Target, fibroblast growth factor from Clupeocephala: MMEPNLIKHAETTRLYCMNAGHHLQLLPEGSVKGSREEHDRYNVLRIKAVSAGVVVIEGTETKRFLSMSENGMLYTSQSVTDESYFLEKLEENHYNTYKSQKYGPDWYVGIKKNGKPKQATKTHVGQKAVFFLPRQVAEGRD

Starting minibinder: NEEPLDNRPMTPLDYIKMKLMPKIFKLERIVRESGDPFAKVELKAYKEILAVVEPLMAIREELLKQ

Backbone model:
């Protein structure tokens, strides 16, 4: 029973972070970081809506899912777990934020200026580190 | 000294870039999906503005380290 849900087959995208222009990357070794390289296969993500405002974020190259630990540390998992659900919000500045559904309050996905992931316990909505723009992938492969 | 810089208020250059990026990414989608020649010209123009803004932001960052 598949709904009329083009969102569940959402096209691939990159997530550009306002902080220093990093793109979110899910790496082969399972780590998370940002990179200023605009075109890298590890920038290519698939964001799948699982319910209203709730998404999972998959690295298309690695097939791993962005997740957040109970300590607010970003990591990736080989399968979707309850740590892999994020509340996606379109903010007034037209960027998206992503915060843990399980943990909080207000534990955001964030990338520091140096490209390292920001511990979610140190995040808040006023920070450039937590604002992301979906950006279309030029070729649609990878 | 990453955390203090992460919490600093937006500068005018930060604000300009913040407004510019959504426009650029929207135009990138339009160009890819349709090849609209007007969108290509507009995208090029916005990217030229970005090319001025980003080096100025980098200069400001360098000065803050001193």
């Amino acid at each position: 029973m598949m709904e009329p849900n083009l969102i569940k087959h959402a096209e691939t995208t990159r997530l550009y972070c306002m902080n220093a222009g990093h793109h979110l990357q899910l790496l082969p070794e399972g780590s998370v970081k940002g990179s200023r390289e605009e075109h890298d296969r590890y920038n290519v993500l698939r964001i799948k809506a699982v319910s209203a405002g709730v998404v999972v974020i998959e690295g298309t190259e690695t097939k791993r899912f962005l997740s957040m630990s109970e300590n607010g540390m970003l990591y990736t998992s080989q399968s979707v777990t309850d740590e892999s659900y994020f509340l996606e919000k379109l903010e007034e500045n037209h960027y998206n934020t992503y915060k843990s559904q399980k943990y909080g309050p207000d534990w955001y996905v964030g990338i520091k200026k140096n490209g390292k992931p920001k511990q979610a316990t140190k995040t808040h909505v006023g920070q450039k580190a937590v604002f992301f723009l979906p950006r279309q992938v030029a070729e649609g492969r990878d | 000294n990453e955390e203090p810089l992460d919490n600093r208020p937006m500068t005018p250059l930060d604000y300009i870039k913040m407004k510019l990026m959504p426009k650029i990414f929207k135009l990138e989608r339009i160009v890819r999906e349709s090849g609209d020649p007007f969108a290509k010209v507009e995208l090029k123009a916005y990217k030229e503005i970005l090319a001025v803004v980003e080096p100025l932001m980098a200069i400001r960052e360098e000065l803050l380290k001193q």

All structures and binding effects here are computed predictions, and none is an experimental measurement.

Is there any binding benefit from F25Y+R29N+E61W? In the starting design, our first baseline, binder Phe25 rests against target Tyr16, Leu133 and Arg135, Arg29 lies against target Gln136, and Glu61 forms a salt bridge with target Lys113.

Result: None. It is a large predicted liability. Tyr25 keeps the same partners, but Asn29 and Trp61 only graze theirs. The bridge to Lys113 disappears, as does one from binder Asp6 to target Lys118. Lost charge pairing may contribute, though no swap is isolated.

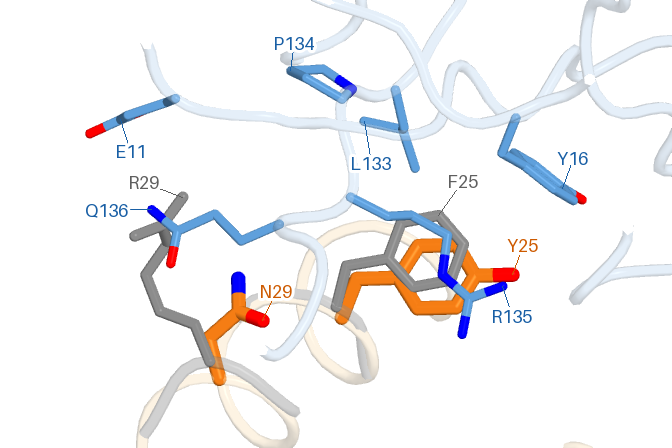
F25Y and R29N near target Tyr16, Leu133, Arg135 and Gln136, with old side chains gray, new ones orange and target residues blue. Dashes in these pictures mark polar contacts in a single prediction; the text counts only contacts that most of the models share.

Is F25W favourable or unfavourable for binding? It enlarges the binder ring that meets target Tyr16, Leu133 and Arg135.

Result: Strongly unfavourable in the prediction. The mutant cannot be placed reliably on the target, so its contacts are unknown. The indole may be too bulky for this site.

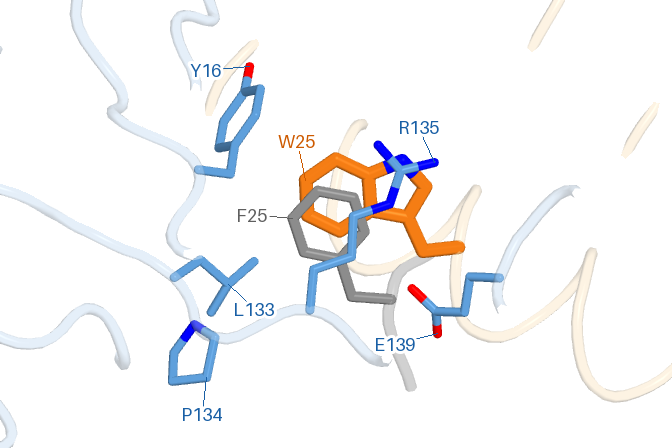
F25W beside target Tyr16, Leu133 and Arg135.

How does M21V+F25E+E33L alter the interaction? Binder Met21 touches target Tyr16, Phe25 covers the Tyr16, Leu133 and Arg135 patch, and Glu33 just reaches target Gln136.

Result: The modelled interaction is greatly diminished, and no dependable binding arrangement emerges. Putting a carboxylate against a largely nonpolar patch is a plausible cause, but the other swaps may share the blame.

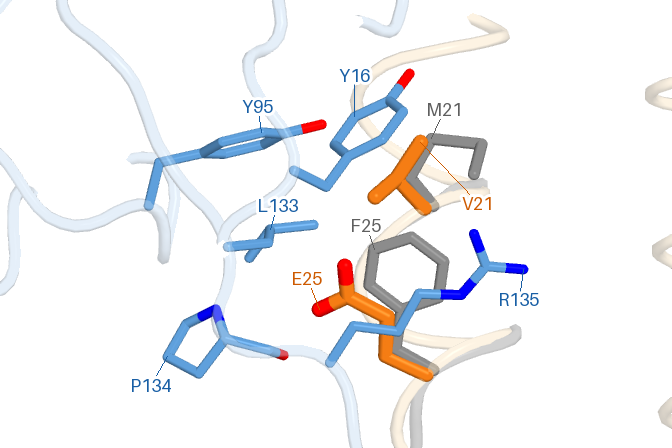
F25E and M21V, laid onto the earlier design's pose, near target Tyr16, Tyr95, Leu133 and Arg135.

Would R29N alone strengthen the binder's grip? Its Arg29 lies against target Gln136.

Result: Yes, predicted binding strengthens, and this mutant becomes the baseline. Asn29 keeps the Gln136 contact, and shedding a positive charge near target Arg135 may help. The first mutant's loss therefore seems to stem from F25Y, E61W or the combination.

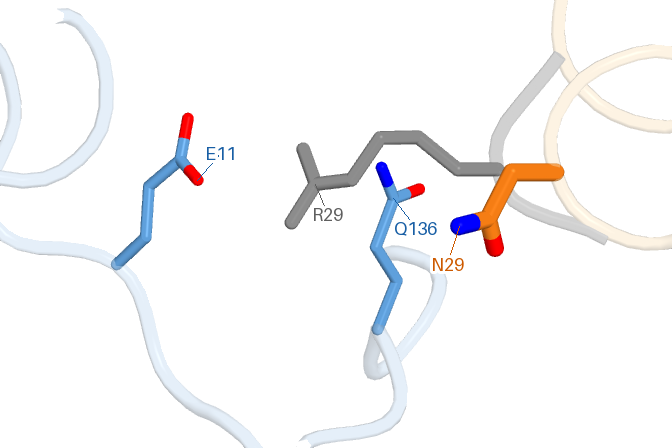
R29N near target Glu11 and Gln136.

Say we put P12E+I49A+L64Y into the binder, where Pro12, Ile49 and Leu64 make no lasting contact with the target. Gain, loss, or no real change?

Result: A predicted gain, and all three swaps join the baseline. The new residues also stay off the target, but binder Leu5 now meets target Lys113, and binder Lys17 meets target Met18. The helices may settle differently, though which swap is responsible is unknown.

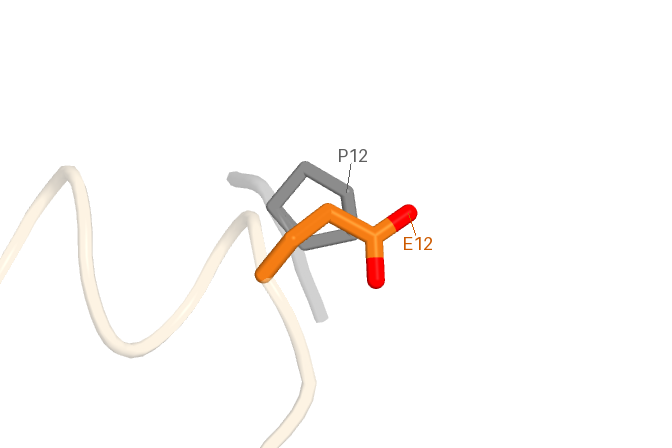
P12E, with no target residue close enough to draw.

Does N7Q+F25Y+R32N bring any binding benefit? In the baseline, Asn7 hydrogen-bonds to target Lys118, Phe25 sits on its usual patch, and Arg32 hydrogen-bonds to target Gln136 while touching Ala138.

Result: None. It is a computed liability. Gln7 loses touch with the target, Tyr25 keeps the ring's contacts, and Asn32 bonds to the Gln136 backbone. Binder Asp6 also lets go of target Asn19 and Lys112. Both mutants carrying Tyr25 fare badly, which suggests an unwelcome hydroxyl without proving it.

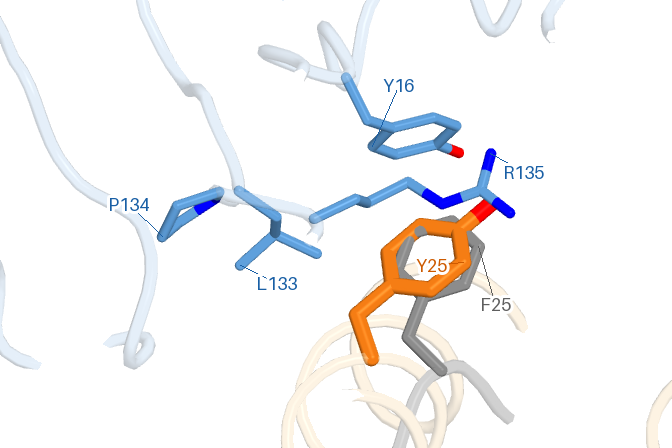
F25Y beside target Tyr16, Leu133 and Arg135.

Is F25V+E28D+N29L favourable or unfavourable? Binder Phe25 contacts target Tyr16, Leu133 and Arg135, Glu28 forms a salt bridge with that arginine, and Asn29 touches target Gln136.

Result: Very unfavourable, as modelled. Val25 no longer reaches Tyr16 and Asp28 loses the bridge, while Leu29 still touches Gln136. The side chains at 25 and 28 are probably too short, although their effects cannot be separated.

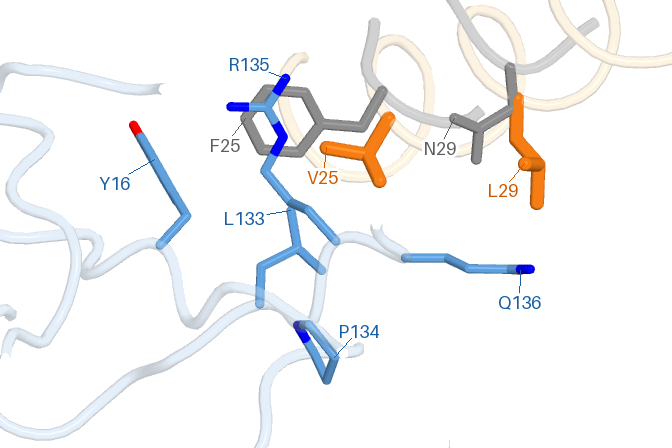
F25V and N29L near target Tyr16, Leu133, Arg135 and Gln136.

How does M57N alter the interaction? Met57, in the binder's third helix, has no consistent partner on the target.

Result: The predicted interaction is diminished. Asn57 has no partner either, and target Met18 trades contact with binder Lys17 for binder Met10. These contacts do not clearly explain the loss, but asparagine's poor fit in helices might.

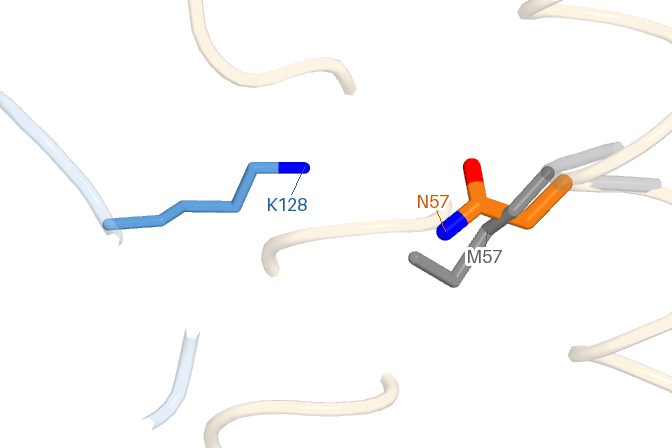
M57N near target Lys128.

Would D14L+E28V+N29S tighten the grip? Binder Asp14 and Glu28 form salt bridges with target Lys128 and Arg135 respectively, and Asn29 rests on target Gln136.

Result: No, the grip is expected to weaken sharply, and the binder's position becomes uncertain. Removing two acids that pair with basic target residues is a likely reason, though Ser29 could also matter.

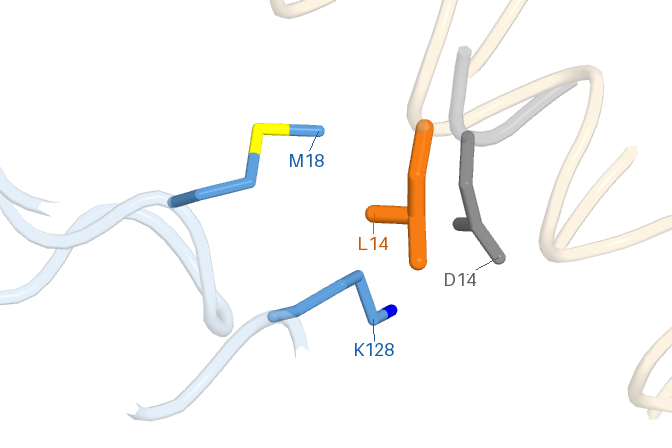
D14L, laid onto the earlier design's pose, near target Met18 and Lys128.

Say we introduce M10D, replacing a binder loop methionine that leans on target Lys128. Gain, loss, or no real change?

Result: A large predicted loss. Asp10 forms a salt bridge with Lys128, but binder Asp14 stops packing against that lysine, and binder Asp6 loses its contacts with target Lys112 and the Lys113 backbone. The new charge pair may pull the loop out of a better arrangement.

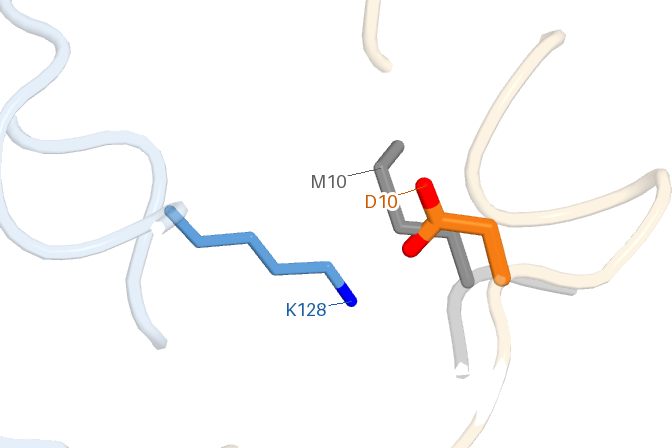
M10D near target Lys128, with the old binder laid onto the new pose.

Any binding benefit from P37E? Binder Pro37, in the third helix, makes no sustained target contact.

Result: No benefit and no harm is predicted, so the baseline stays. Glu37 also remains clear of the target, which probably explains the indifference.

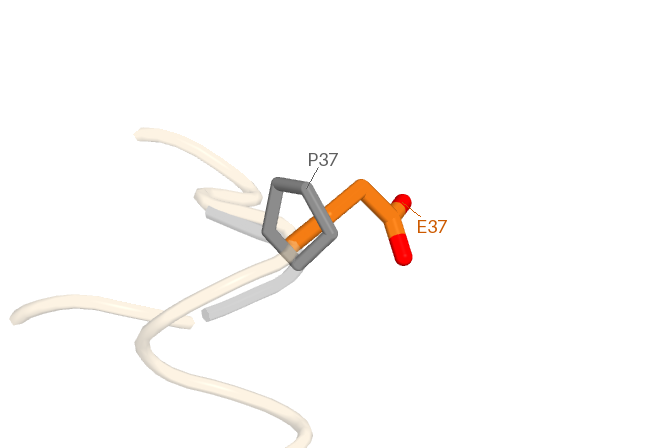
P37E, with no target residue near enough to show.

Is E2D+R32W+E62A favourable or unfavourable? Binder Glu2 brushes target Lys112, Arg32 hydrogen-bonds to target Gln136 and touches Ala138, and Glu62 has no regular partner.

Result: Neither. It looks neutral in the prediction and is not kept. Asp2 now meets target Lys113, Trp32 lies against target Arg141, and Ala62 stays free. The new contacts may offset the lost ones, or these positions may contribute little.

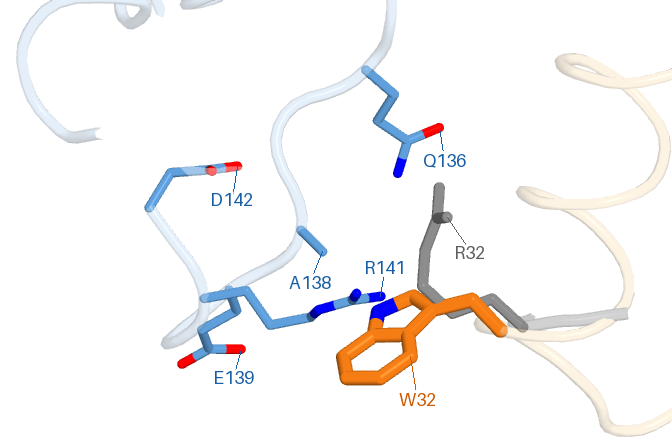
R32W near target Gln136, Ala138 and Arg141.

How does the charge reversal E33K alter the interaction? Binder Glu33 has only glancing contact with target Gln136.

Result: It leaves the modelled interaction essentially unaltered, and Glu33 stays. Lys33 also just skims Gln136, so charge here seems to matter little.

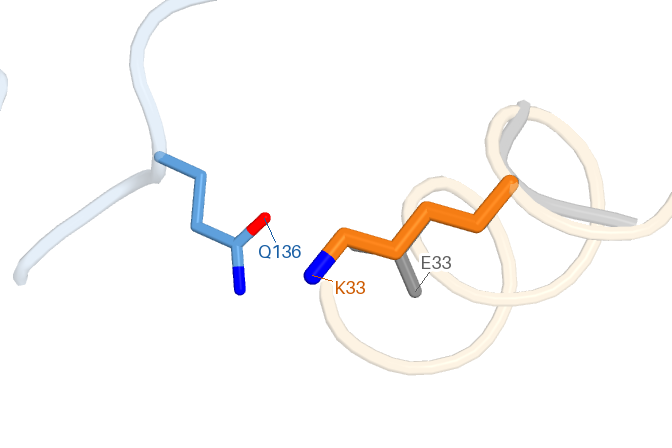
E33K near target Gln136.

Would Y15R+R60E strengthen the grip? Neither binder Tyr15 nor Arg60 is in stable contact with the target.

Result: Yes, computed binding strengthens, and both swaps enter the baseline. Neither new residue engages the target, but binder Met10 gains contact with target Phe131. An indirect effect on the binder's fold is possible, and neither swap can be credited alone.

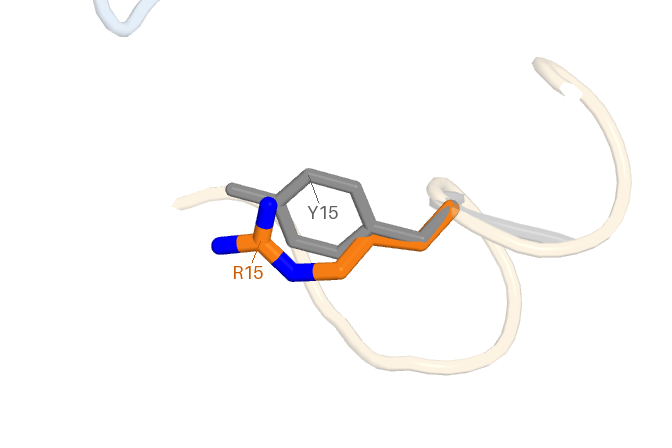
Y15R, with no target residue within drawing distance.

Say we make L5A+E28D+E33A. In this baseline, Leu5 rests on target Lys113, Glu28 pairs with target Arg135, and Glu33 hydrogen-bonds to target Gln136. Gain, loss, or no real change?

Result: A predicted loss. Both alanines lose contact, and Asp28 scarcely reaches Arg135. Gln136 gains a hydrogen bond from binder Asn29 but loses the one from Arg32. Aspartate again looks too short at 28, though it is again accompanied by other swaps.

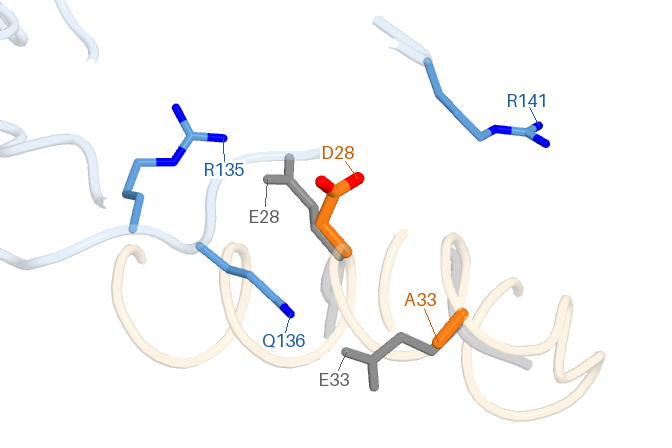
E28D and E33A near target Arg135, Gln136 and Arg141.

Is there any binding benefit from L5D+R32K? Binder Leu5 lies along target Lys113, and Arg32 hydrogen-bonds to target Gln136.

Result: None. It is a predicted liability. Asp5 keeps the Lys113 contact and adds a salt bridge, but binder Glu2 loses its hold on that lysine. Lys32 gives up the hydrogen bond and only grazes target Val137, Ala138 and Glu139. The acids may compete for Lys113, though either swap could be responsible.

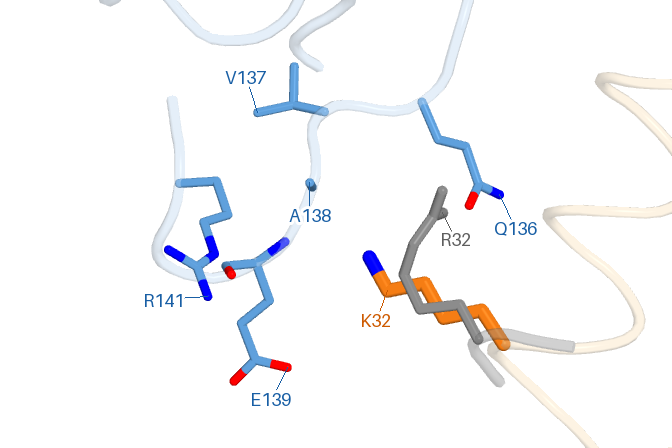
R32K near target Gln136, Val137, Ala138 and Glu139.

The best design overall carries P12E+Y15R+R29N+I49A+R60E+L64Y. It is predicted to bind far better than the start, and its interface is modelled with confidence.

Final sequence: NEEPLDNRPMTELDRIKMKLMPKIFKLENIVRESGDPFAKVELKAYKEALAVVEPLMAIEEELYKQ

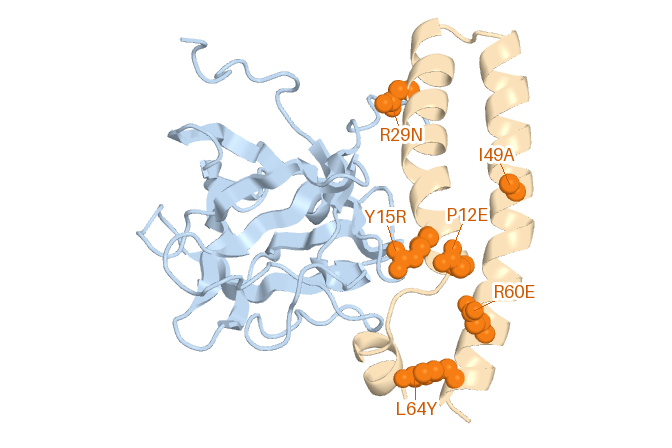
The final complex, with the target pale blue, the binder pale orange and side chains that differ from the start as orange spheres.

What does this target want from a binder? The predictions favour a nonpolar face on the second helix, with binder Met18, Met21, Pro22 and Phe25 covering target Tyr16, Met18, Tyr95, Phe131 and Leu133. Phenylalanine is preferred at 25: tryptophan fares far worse alone, and tyrosine, valine and glutamate appear only in losing combinations.

Around that face, they favour acids that reach basic residues: binder Asp14, Glu28 and Glu61 pair with target Lys128, Arg135 and Lys113 respectively, while Asp6 hydrogen-bonds to target Asn19. Asparagine suits binder position 29 better than arginine, and the nonpolar Met10 and probably Leu5 are worth keeping against the target's lysines.

The predictions argue against shortening or removing the paired acids, putting asparagine at 57, or assuming that an extra salt bridge must help. Binder positions 33 and 37 tolerate the charge changes tried, while other swaps outside the interface can shift predicted binding in either direction.